Interviewer: The target is a conjugal transfer protein from the Bacillus cereus group. Numbering simply counts along each chain.
Target sequence: MSLEQAQEFINSYLAAGIATFNNRDIKYVKTFIEPNSAELKNISDYLVTLEKKGIKEDLIGADVLNVSKVSENVYNINVFSKYNISFNNGETKRFQSYNVVYQVVQKNNSILLRKNVKEDLVEKRDL
Starting nanobody, the first parent: DVQLVESGGGVVQPGGSLRLSCVASGYSIEDLIMGWYRQAPGKEREKVAHILRFDITLYADSAKGRFTISRDESKNTVYLQMNSLRPEDTAAYYCRAYDNNTLNKYWGQGTLVTVSS

In silico complex, binder last:
Amino acid sequence: MSLEQAQEFINSYLAAGIATFNNRDIKYVKTFIEPNSAELKNISDYLVTLEKKGIKEDLIGADVLNVSKVSENVYNINVFSKYNISFNNGETKRFQSYNVVYQVVQKNNSILLRKNVKEDLVEKRDL
Amino acid sequence: DVQLVESGGGVVQPGGSLRLSCVASGYSIEDLIMGWYRQAPGKEREKVAHILRFDITLYADSAKGRFTISRDESKNTVYLQMNSLRPEDTAAYYCRAYDNNTLNKYWGQGTLVTVSS
Repeated sequence: MSLEQAQEFINSYLAAGIATFNNRDIKYVKTFIEPNSAELKNISDYLVTLEKKGIKEDLIGADVLNVSKVSENVYNINVFSKYNISFNNGETKRFQSYNVVYQVVQKNNSILLRKNVKEDLVEKRDL
Repeated sequence: DVQLVESGGGVVQPGGSLRLSCVASGYSIEDLIMGWYRQAPGKEREKVAHILRFDITLYADSAKGRFTISRDESKNTVYLQMNSLRPEDTAAYYCRAYDNNTLNKYWGQGTLVTVSS
């Protein structure tokens, strides 16, 4: 898996994730994720939280920092990403940035998300 | 195979507008990641905008607020509405289709946009 292939996947996956979060509907991201994965459940649970807190997210950007092979067809993608996040239907706004390691499976040239290996909050700043 | 034909390029003054079209054949654009790229003389080809299933859009920083990507599935066509054009937008603009299931990329031949006073 090349850096270019990883960056293309991450851009599409995160954009689909934002659509999922803001519309409260997993359909936007589901095709990017391995069927029956725990990550699908994690996202579904998160949608409940997003609705309760009136959260909307805007992806500012995401950079793939590196790709490492875990095993045959399995890779870790290390990503730095930045978001603007609003709470209580827009009453409060924050900037947040993260380092996230995504584990993906590449089969038949298709790439699917398996799980989030690591999530580190790098910066949180009130706007 | 996906075949892509761009149109709508031309010469325009700064502050002007153009609408690019990309007609696809051989596959439905609904299942593809469609996009516009551009290449200015002496520069690498760069992403301008993508549109995914369910009209999820992604823009380069240089395009945000000025350009709008859209599609019409009934015409199998993708559009790039370019407003508030600047001389630095001068480039060949290419339509790209990307099949996430095969990782295959398909390119149009390009259409030239020139922004000059």
Structures and rankings here all come from computation; no binding has been measured.

Interviewer: The first mutant carries F54M, I56T and L58P in CDR2, and Y98F in CDR3. What do those side chains do in the parent?

Designer: F54 lies against the target's K27 and Y28, I56 against A15, A16, A19 and Y28, and L58 against N11 and A15. Y98 rests on E8. The mutant ranks worse, so the starting design remains the parent. The model no longer settles on a reliable pose, so no new contacts can be read. One plausible factor is I56T, which puts a more polar side chain against the alanines, but the four substitutions can't be separated.

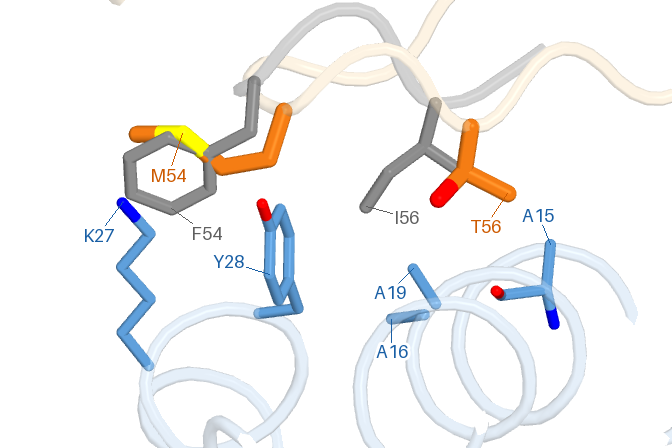
I56T and F54M laid onto the earlier pose near target residues A15, A16, A19, K27 and Y28 (old side chains gray, new ones orange, target blue). Each close-up shows one of several predicted models, with close polar atoms joined by dashes; the text follows the consensus of the predictions, so the two can differ.

Interviewer: Next come H50N, L52N, F54Y and L58W, all in CDR2. What is at stake?

Designer: H50 only grazes the target's E8, while L52 sits on S12. F54 and L58 hold the places just described. This mutant comes out behind in the prediction, and the parent is unchanged. Again the binder can't be placed with confidence. L52N may contribute by swapping a greasy side chain for a polar one, though nothing isolates it.

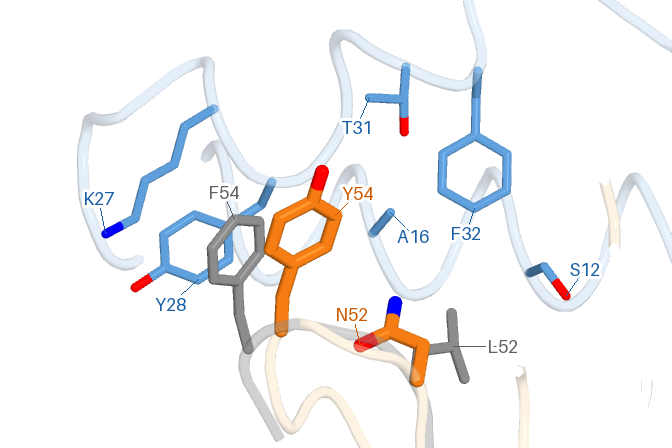
F54Y and L52N laid onto the earlier pose, near target residues S12, K27, Y28 and F32.

Interviewer: A smaller set now: I33V in CDR1 with I56R in CDR2. Could arginine work at 56?

Designer: I33 makes only slight contact with the target's S12, whereas I56 is buried among A15, A16, A19 and Y28. The pair is predicted to bind more weakly, and the parent stays. The modelled pose is lost. The likelier culprit is I56R, since a charged side chain is a poor match for a greasy alanine surface, but that is an inference from a paired change.

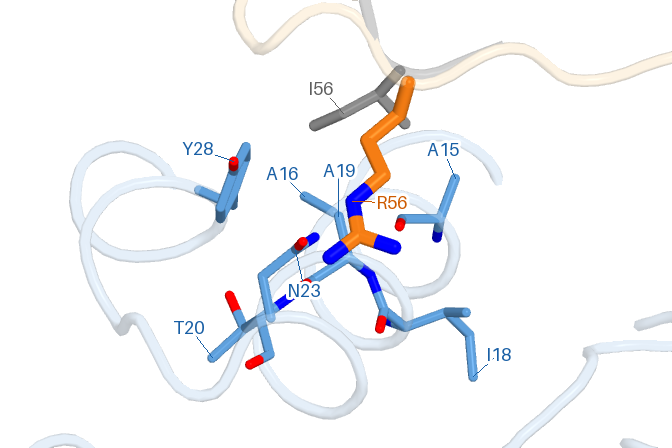
I56R laid onto the earlier pose, facing target residues A15, A16, A19 and Y28.

Interviewer: Then F54V in CDR2, with N100T and K105Y in CDR3. What does the parent have there?

Designer: F54 covers the target's K27 and Y28. N100 brushes F32, N109, S110 and I111, and K105 forms a salt bridge with E4. The mutant ranks worse and is set aside, with no trustworthy pose to inspect. K105Y removes the positive charge that pairs with E4, which may be part of the cost; F54V and N100T could matter too.

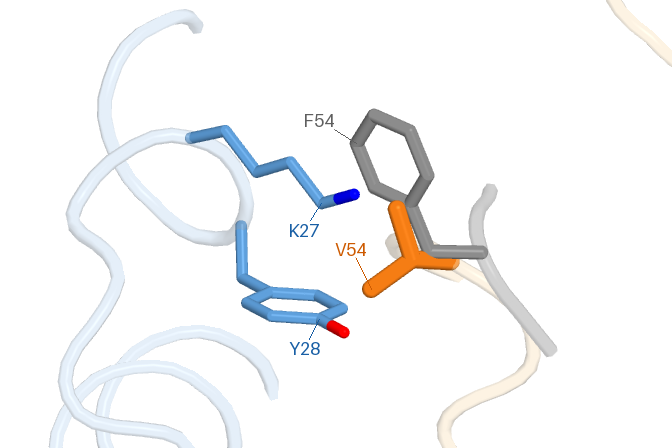
F54V laid onto the earlier pose, beside target residues K27 and Y28.

Interviewer: What about I33A, L52H, Y98F and L103I together?

Designer: I33 and L52 both meet the target's S12, the first only lightly. Y98 leans on E8, and L103 on N109 and I111. The prediction puts this mutant behind the parent, which carries on unchanged. The interface can't be modelled reliably. L52H trades a greasy side chain for a more polar one, a possible reason, but the other three changes are tangled up with it.

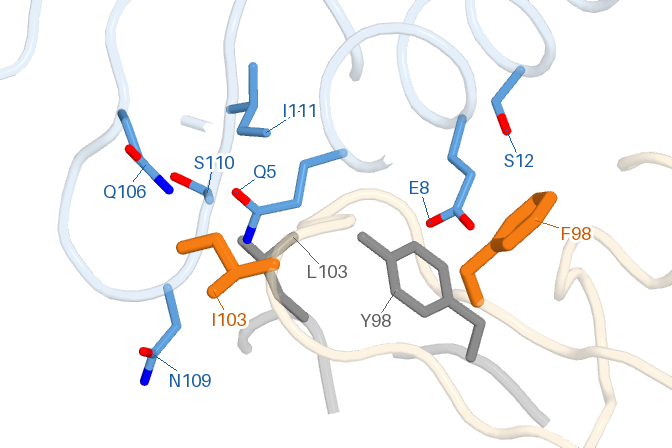
L103I and Y98F near target residues E8, N109 and I111.

Interviewer: The next mutant has I33V, L52I, F54Y and N100L. Two of those have appeared before, in other company.

Designer: Yes, I33V and F54Y. In the parent, I33 grazes S12, L52 sits on S12, F54 covers K27 and Y28, and N100 skims F32 and the strand residues S110 and I111, along with N109. This mutant ranks far better and becomes the parent. L100 now rests squarely on the target's F32, I52 also reaches F32, and Y54 keeps Y28. N101 gains a hydrogen bond to S110, while L58 loses A15 and L103 loses I111. A greasy leucine meeting an aromatic ring is a sensible partial explanation, but the credit belongs to the set.

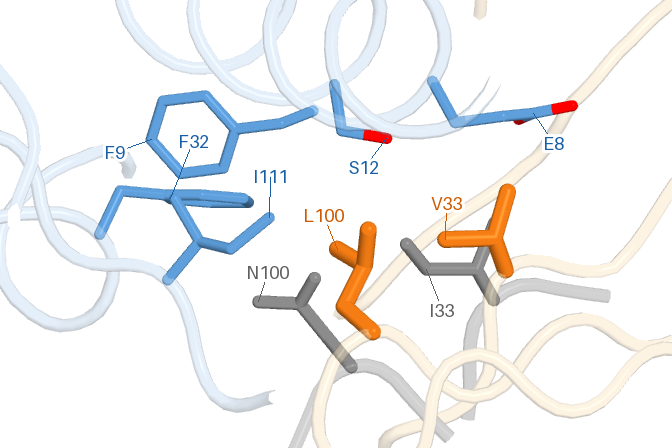
N100L and I33V near target residues S12, F32 and I111.

Interviewer: From that parent, Y54W and I56V are made in CDR2, L100F and N101S in CDR3. Does more aromatic surface help?

Designer: The parent's Y54 touches Y28, I56 fills the alanine patch, L100 covers F32, and N101 hydrogen-bonds to S110. The mutant ranks worse, so the parent holds. Here the pose survives: W54 reaches both K27 and Y28, and F100 spreads over E8, F9, S12 and F32. V56, however, loses A16, and S101 loses the hydrogen bond. Those losses may outweigh the added contact, but the contacts alone don't settle it.

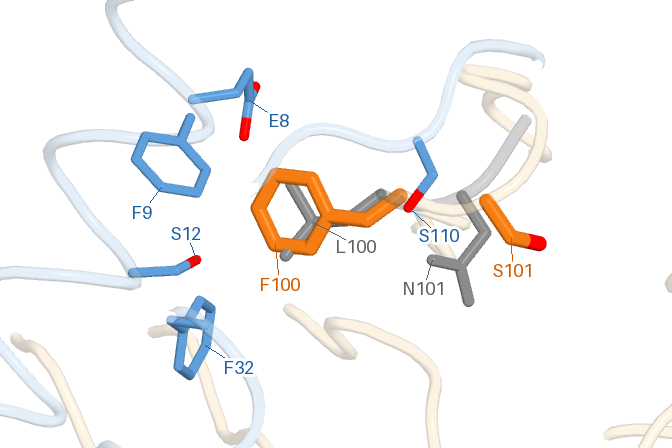
L100F and N101S near target residues E8, F9, S12, F32 and S110.

Interviewer: Now D55G in CDR2 and L103Q in CDR3.

Designer: D55 has no steady contact with the target. L103 lies against Q5 and N109. The mutant ranks better and is the new parent. Q103 keeps Q5, and its side chain hydrogen-bonds to the backbone of N109, something leucine can't do. That likely helps, though D55G came along with it. L100 also picks up E8, while I52 loses F32 and N101 loses its bond to S110.

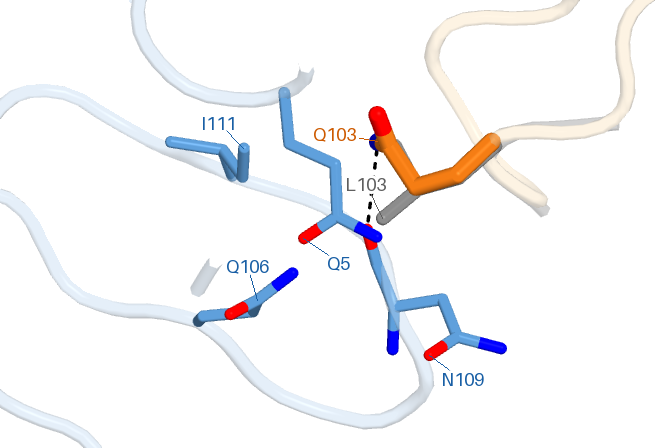
L103Q near target residues Q5, N109 and I111.

Interviewer: Y54K, Y98N and L100V follow. What do they replace?

Designer: Y54 rests on the target's Y28, Y98 on E8, and L100 on E8 and F32. The mutant is predicted to bind far more weakly, and the parent stays. No dependable pose remains. Y54K places a positive charge near the target's own K27, which may repel it, but three contact residues changed at once.

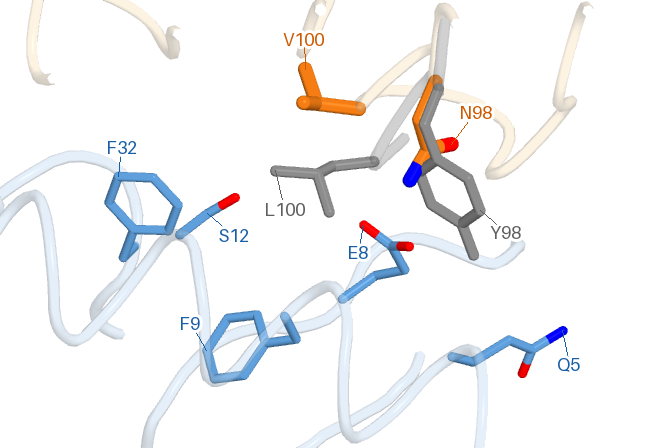
L100V and Y98N laid onto the earlier pose, near target residues E8 and F32.

Interviewer: Y54F and Y98W keep an aromatic ring at both positions. Is that enough?

Designer: The parent's tyrosines touch Y28 and E8 respectively. The mutant falls far behind in the prediction and isn't carried forward. Its pose is unreliable, and the parent's contacts don't explain so large a drop, particularly as phenylalanine at 54 was present in the starting design.

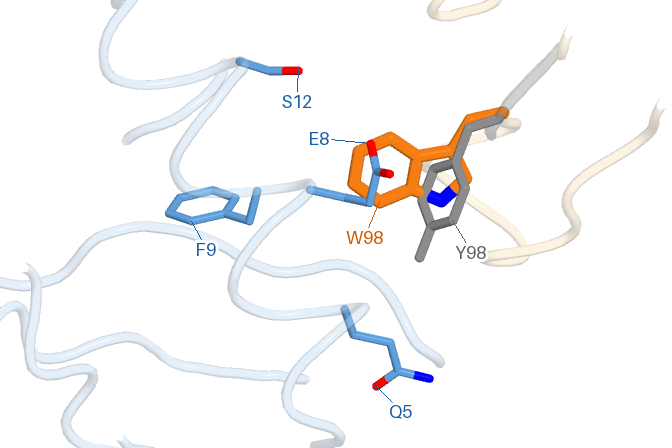
Y98W laid onto the earlier pose, near target residues Q5, E8 and S12.

Interviewer: Next, L100V with its neighbor-but-one, T102I.

Designer: L100 spans the target's E8 and F32, while T102 just grazes N109. This mutant ranks far worse, leaving the parent in place. The model loses confidence in the pose. Valine is shorter than leucine, so it may cover F32 less well, but T102I can't be excluded.

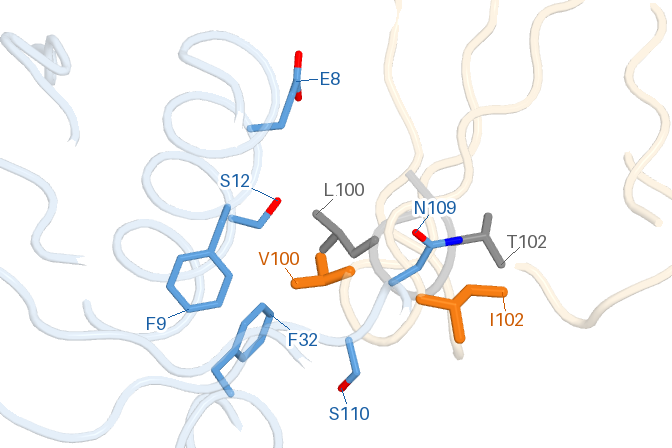
L100V and T102I near target residues E8, F32 and N109.

Interviewer: I56F, R96Y, Y98R and T102S make a broader change. Which contacts are involved?

Designer: I56 sits among the alanines and Y28. R96 forms a salt bridge with the target's E8, Y98 leans on that same glutamate, and T102 brushes N109. The mutant comes out far behind, and the parent continues. No firm pose emerges. R96Y removes a charge that pairs with E8, a likely contributor, even with Y98R bringing a positive charge in nearby.

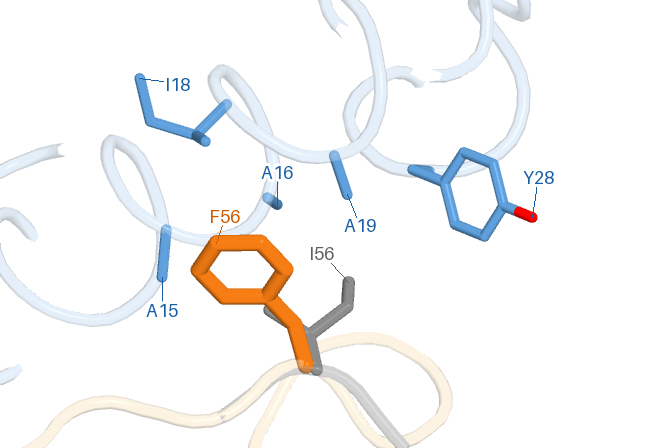
I56F laid onto the earlier pose, against target residues A15, A16, A19 and Y28.

Interviewer: Another four: Y54R, Y98F, L100R and T102I.

Designer: These replace the contacts to Y28, to E8, to E8 and F32, and the light touch on N109. The prediction is far weaker binding, so the parent stands. The pose is again uncertain. L100R gives up a greasy side chain at F32 for a charged one; E8 nearby evidently doesn't rescue the combination.

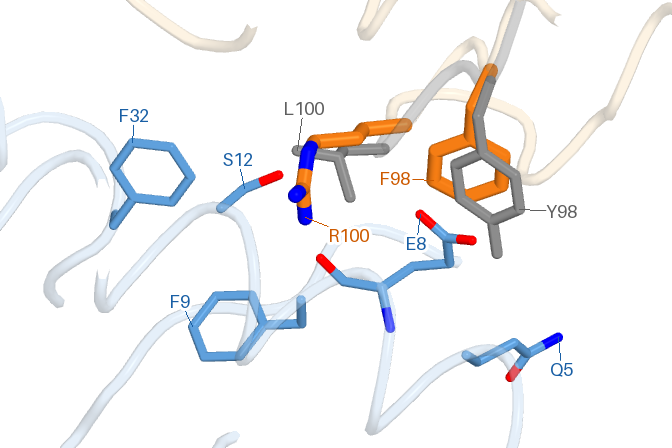
L100R and Y98F laid onto the earlier pose, near target residues Q5, E8 and F32.

Interviewer: I52V and I56M stay greasy. Does that preserve the CDR2 surface?

Designer: In the parent, I52 rests on the target's S12, and I56 on A15, A16, A19 and Y28. The mutant ranks far worse and is dropped, without a reliable pose. Since polarity barely changes, size and shape are the likelier issue: valine is smaller than isoleucine, and methionine is longer and more flexible.

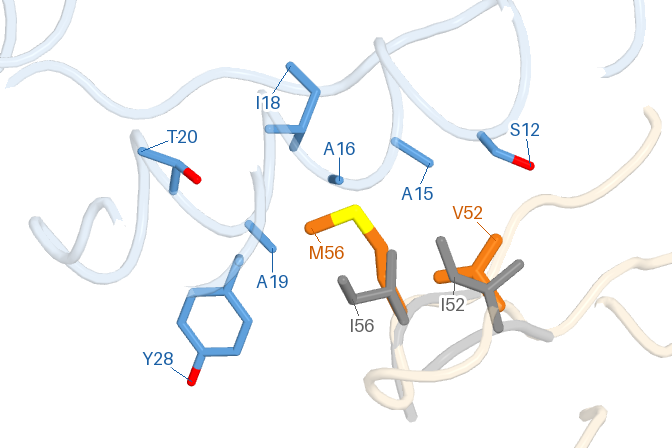
I56M and I52V laid onto the earlier pose, near target residues S12, A15, A16, A19 and Y28.

Interviewer: V33I and Q103L would restore two starting residues.

Designer: V33 only skims S12. Q103 touches the target's Q5 and hydrogen-bonds to the backbone of N109. Restoring both ranks far worse, so the parent keeps V33 and Q103. The pose becomes unreliable. Leucine can't make that side-chain hydrogen bond, which may explain part of the drop, although V33I is mixed in.

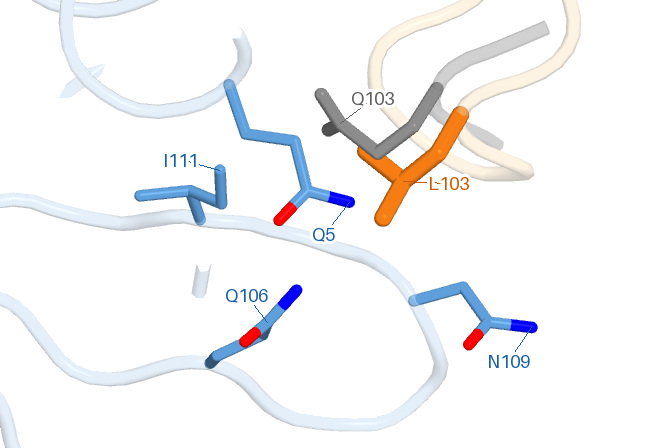
Q103L near target residues Q5, N109 and I111.

Interviewer: R53K, L58T and D99N are next. Do these even reach the target?

Designer: R53 and D99 make no steady contact; L58 lies against N11. The mutant ranks better and becomes the parent. K53 and N99 still make no steady contact, and T58 merely grazes A15. The contacts don't explain the gain, which belongs to the three together.

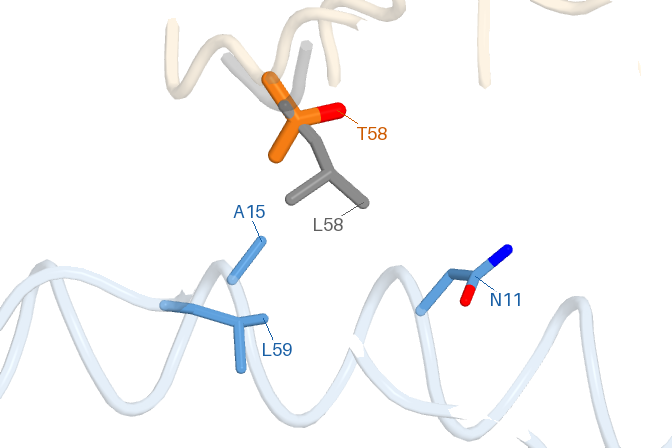
L58T near target residues N11, A15 and L59.

Interviewer: I52L, Y54K, Y98H and K105Y?

Designer: They replace side chains touching S12, Y28 and E8, plus the K105 salt bridge with the target's E4. The mutant is predicted to bind far more weakly, and the parent remains. Its pose can't be trusted. Losing the charge partner for E4 is one plausible reason among several.

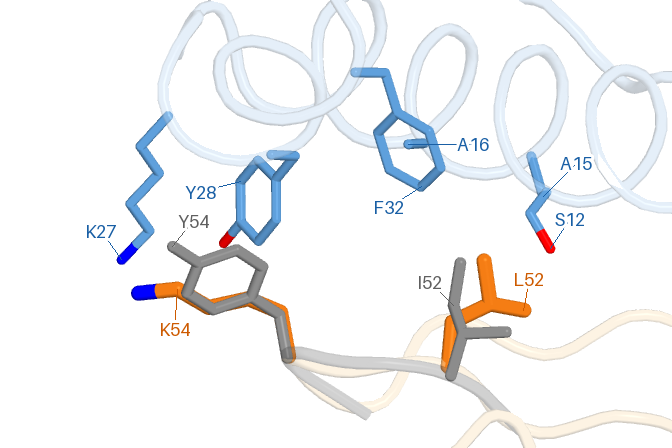
I52L and Y54K laid onto the earlier pose, near target residues S12, K27 and Y28.

Interviewer: And I56V, L100R and T102Q?

Designer: I56 fills the alanine patch, L100 covers E8 and F32, and T102 grazes N109. This mutant ranks far worse; the parent stays. The pose is lost. I56V kept a confident pose in an earlier mutant, so L100R, charged against the greasy F32, is a reasonable suspect, though T102Q is untested alone.

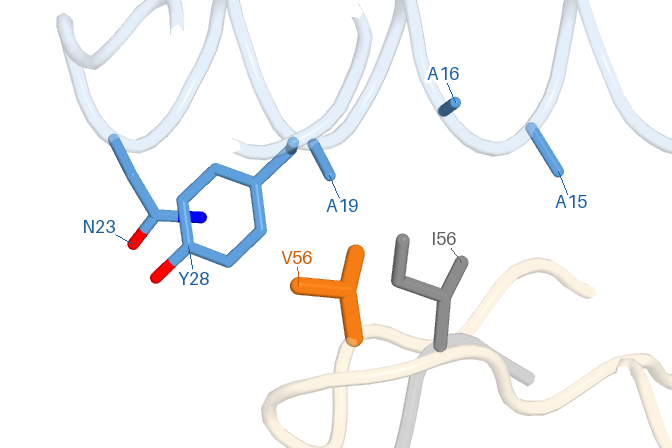
I56V near target residues A15, A16, A19 and Y28.

Interviewer: Which design finishes as the best?

Designer: The parent that gained R53K, L58T and D99N. It ranks far better than the starting design, with a confident predicted interface.
Final design: DVQLVESGGGVVQPGGSLRLSCVASGYSIEDLVMGWYRQAPGKEREKVAHIIKYGITTYADSAKGRFTISRDESKNTVYLQMNSLRPEDTAAYYCRAYNLNTQNKYWGQGTLVTVSS

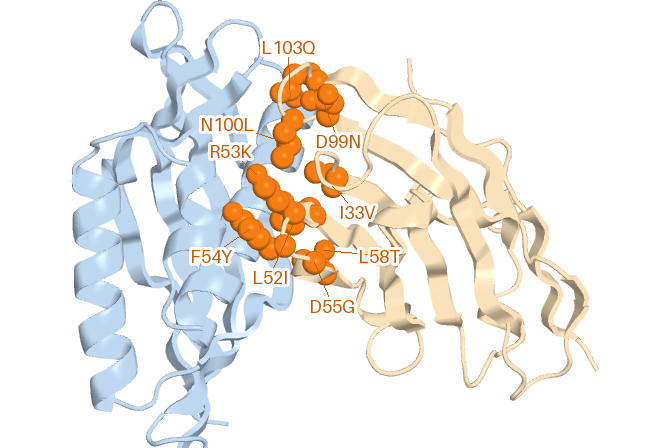
The whole final complex, with the target in pale blue, the binder in pale orange and the side chains that differ from the start as orange spheres.

Interviewer: What does this target want from a binder?

Designer: The predictions favor a greasy CDR2 surface against the helices. Isoleucine at 56 suits A15, A16, A19 and Y28; every mutant replacing it ranks worse, whether with polar, charged, larger or smaller side chains. Isoleucine at 52 belongs to the best design, and polar replacements at that position appear only in losing sets. At 54, tyrosine against Y28 is favored; lysine and arginine, near K27, are best avoided.

In CDR3, the predictions favor leucine at 100 against F32 and E8, and glutamine at 103 for Q5 and the N109 backbone. Positive charges at 96 and 105 answer E8 and E4, so keep them. Tyrosine at 98, on E8, is also worth keeping, since no mutant that changes it ranks better.

Positions 53, 55 and 99 lack steady contacts, and 58 tolerates threonine, so they offer more freedom. Most of these lessons come from substitutions made together, so treat them as leanings to test one at a time.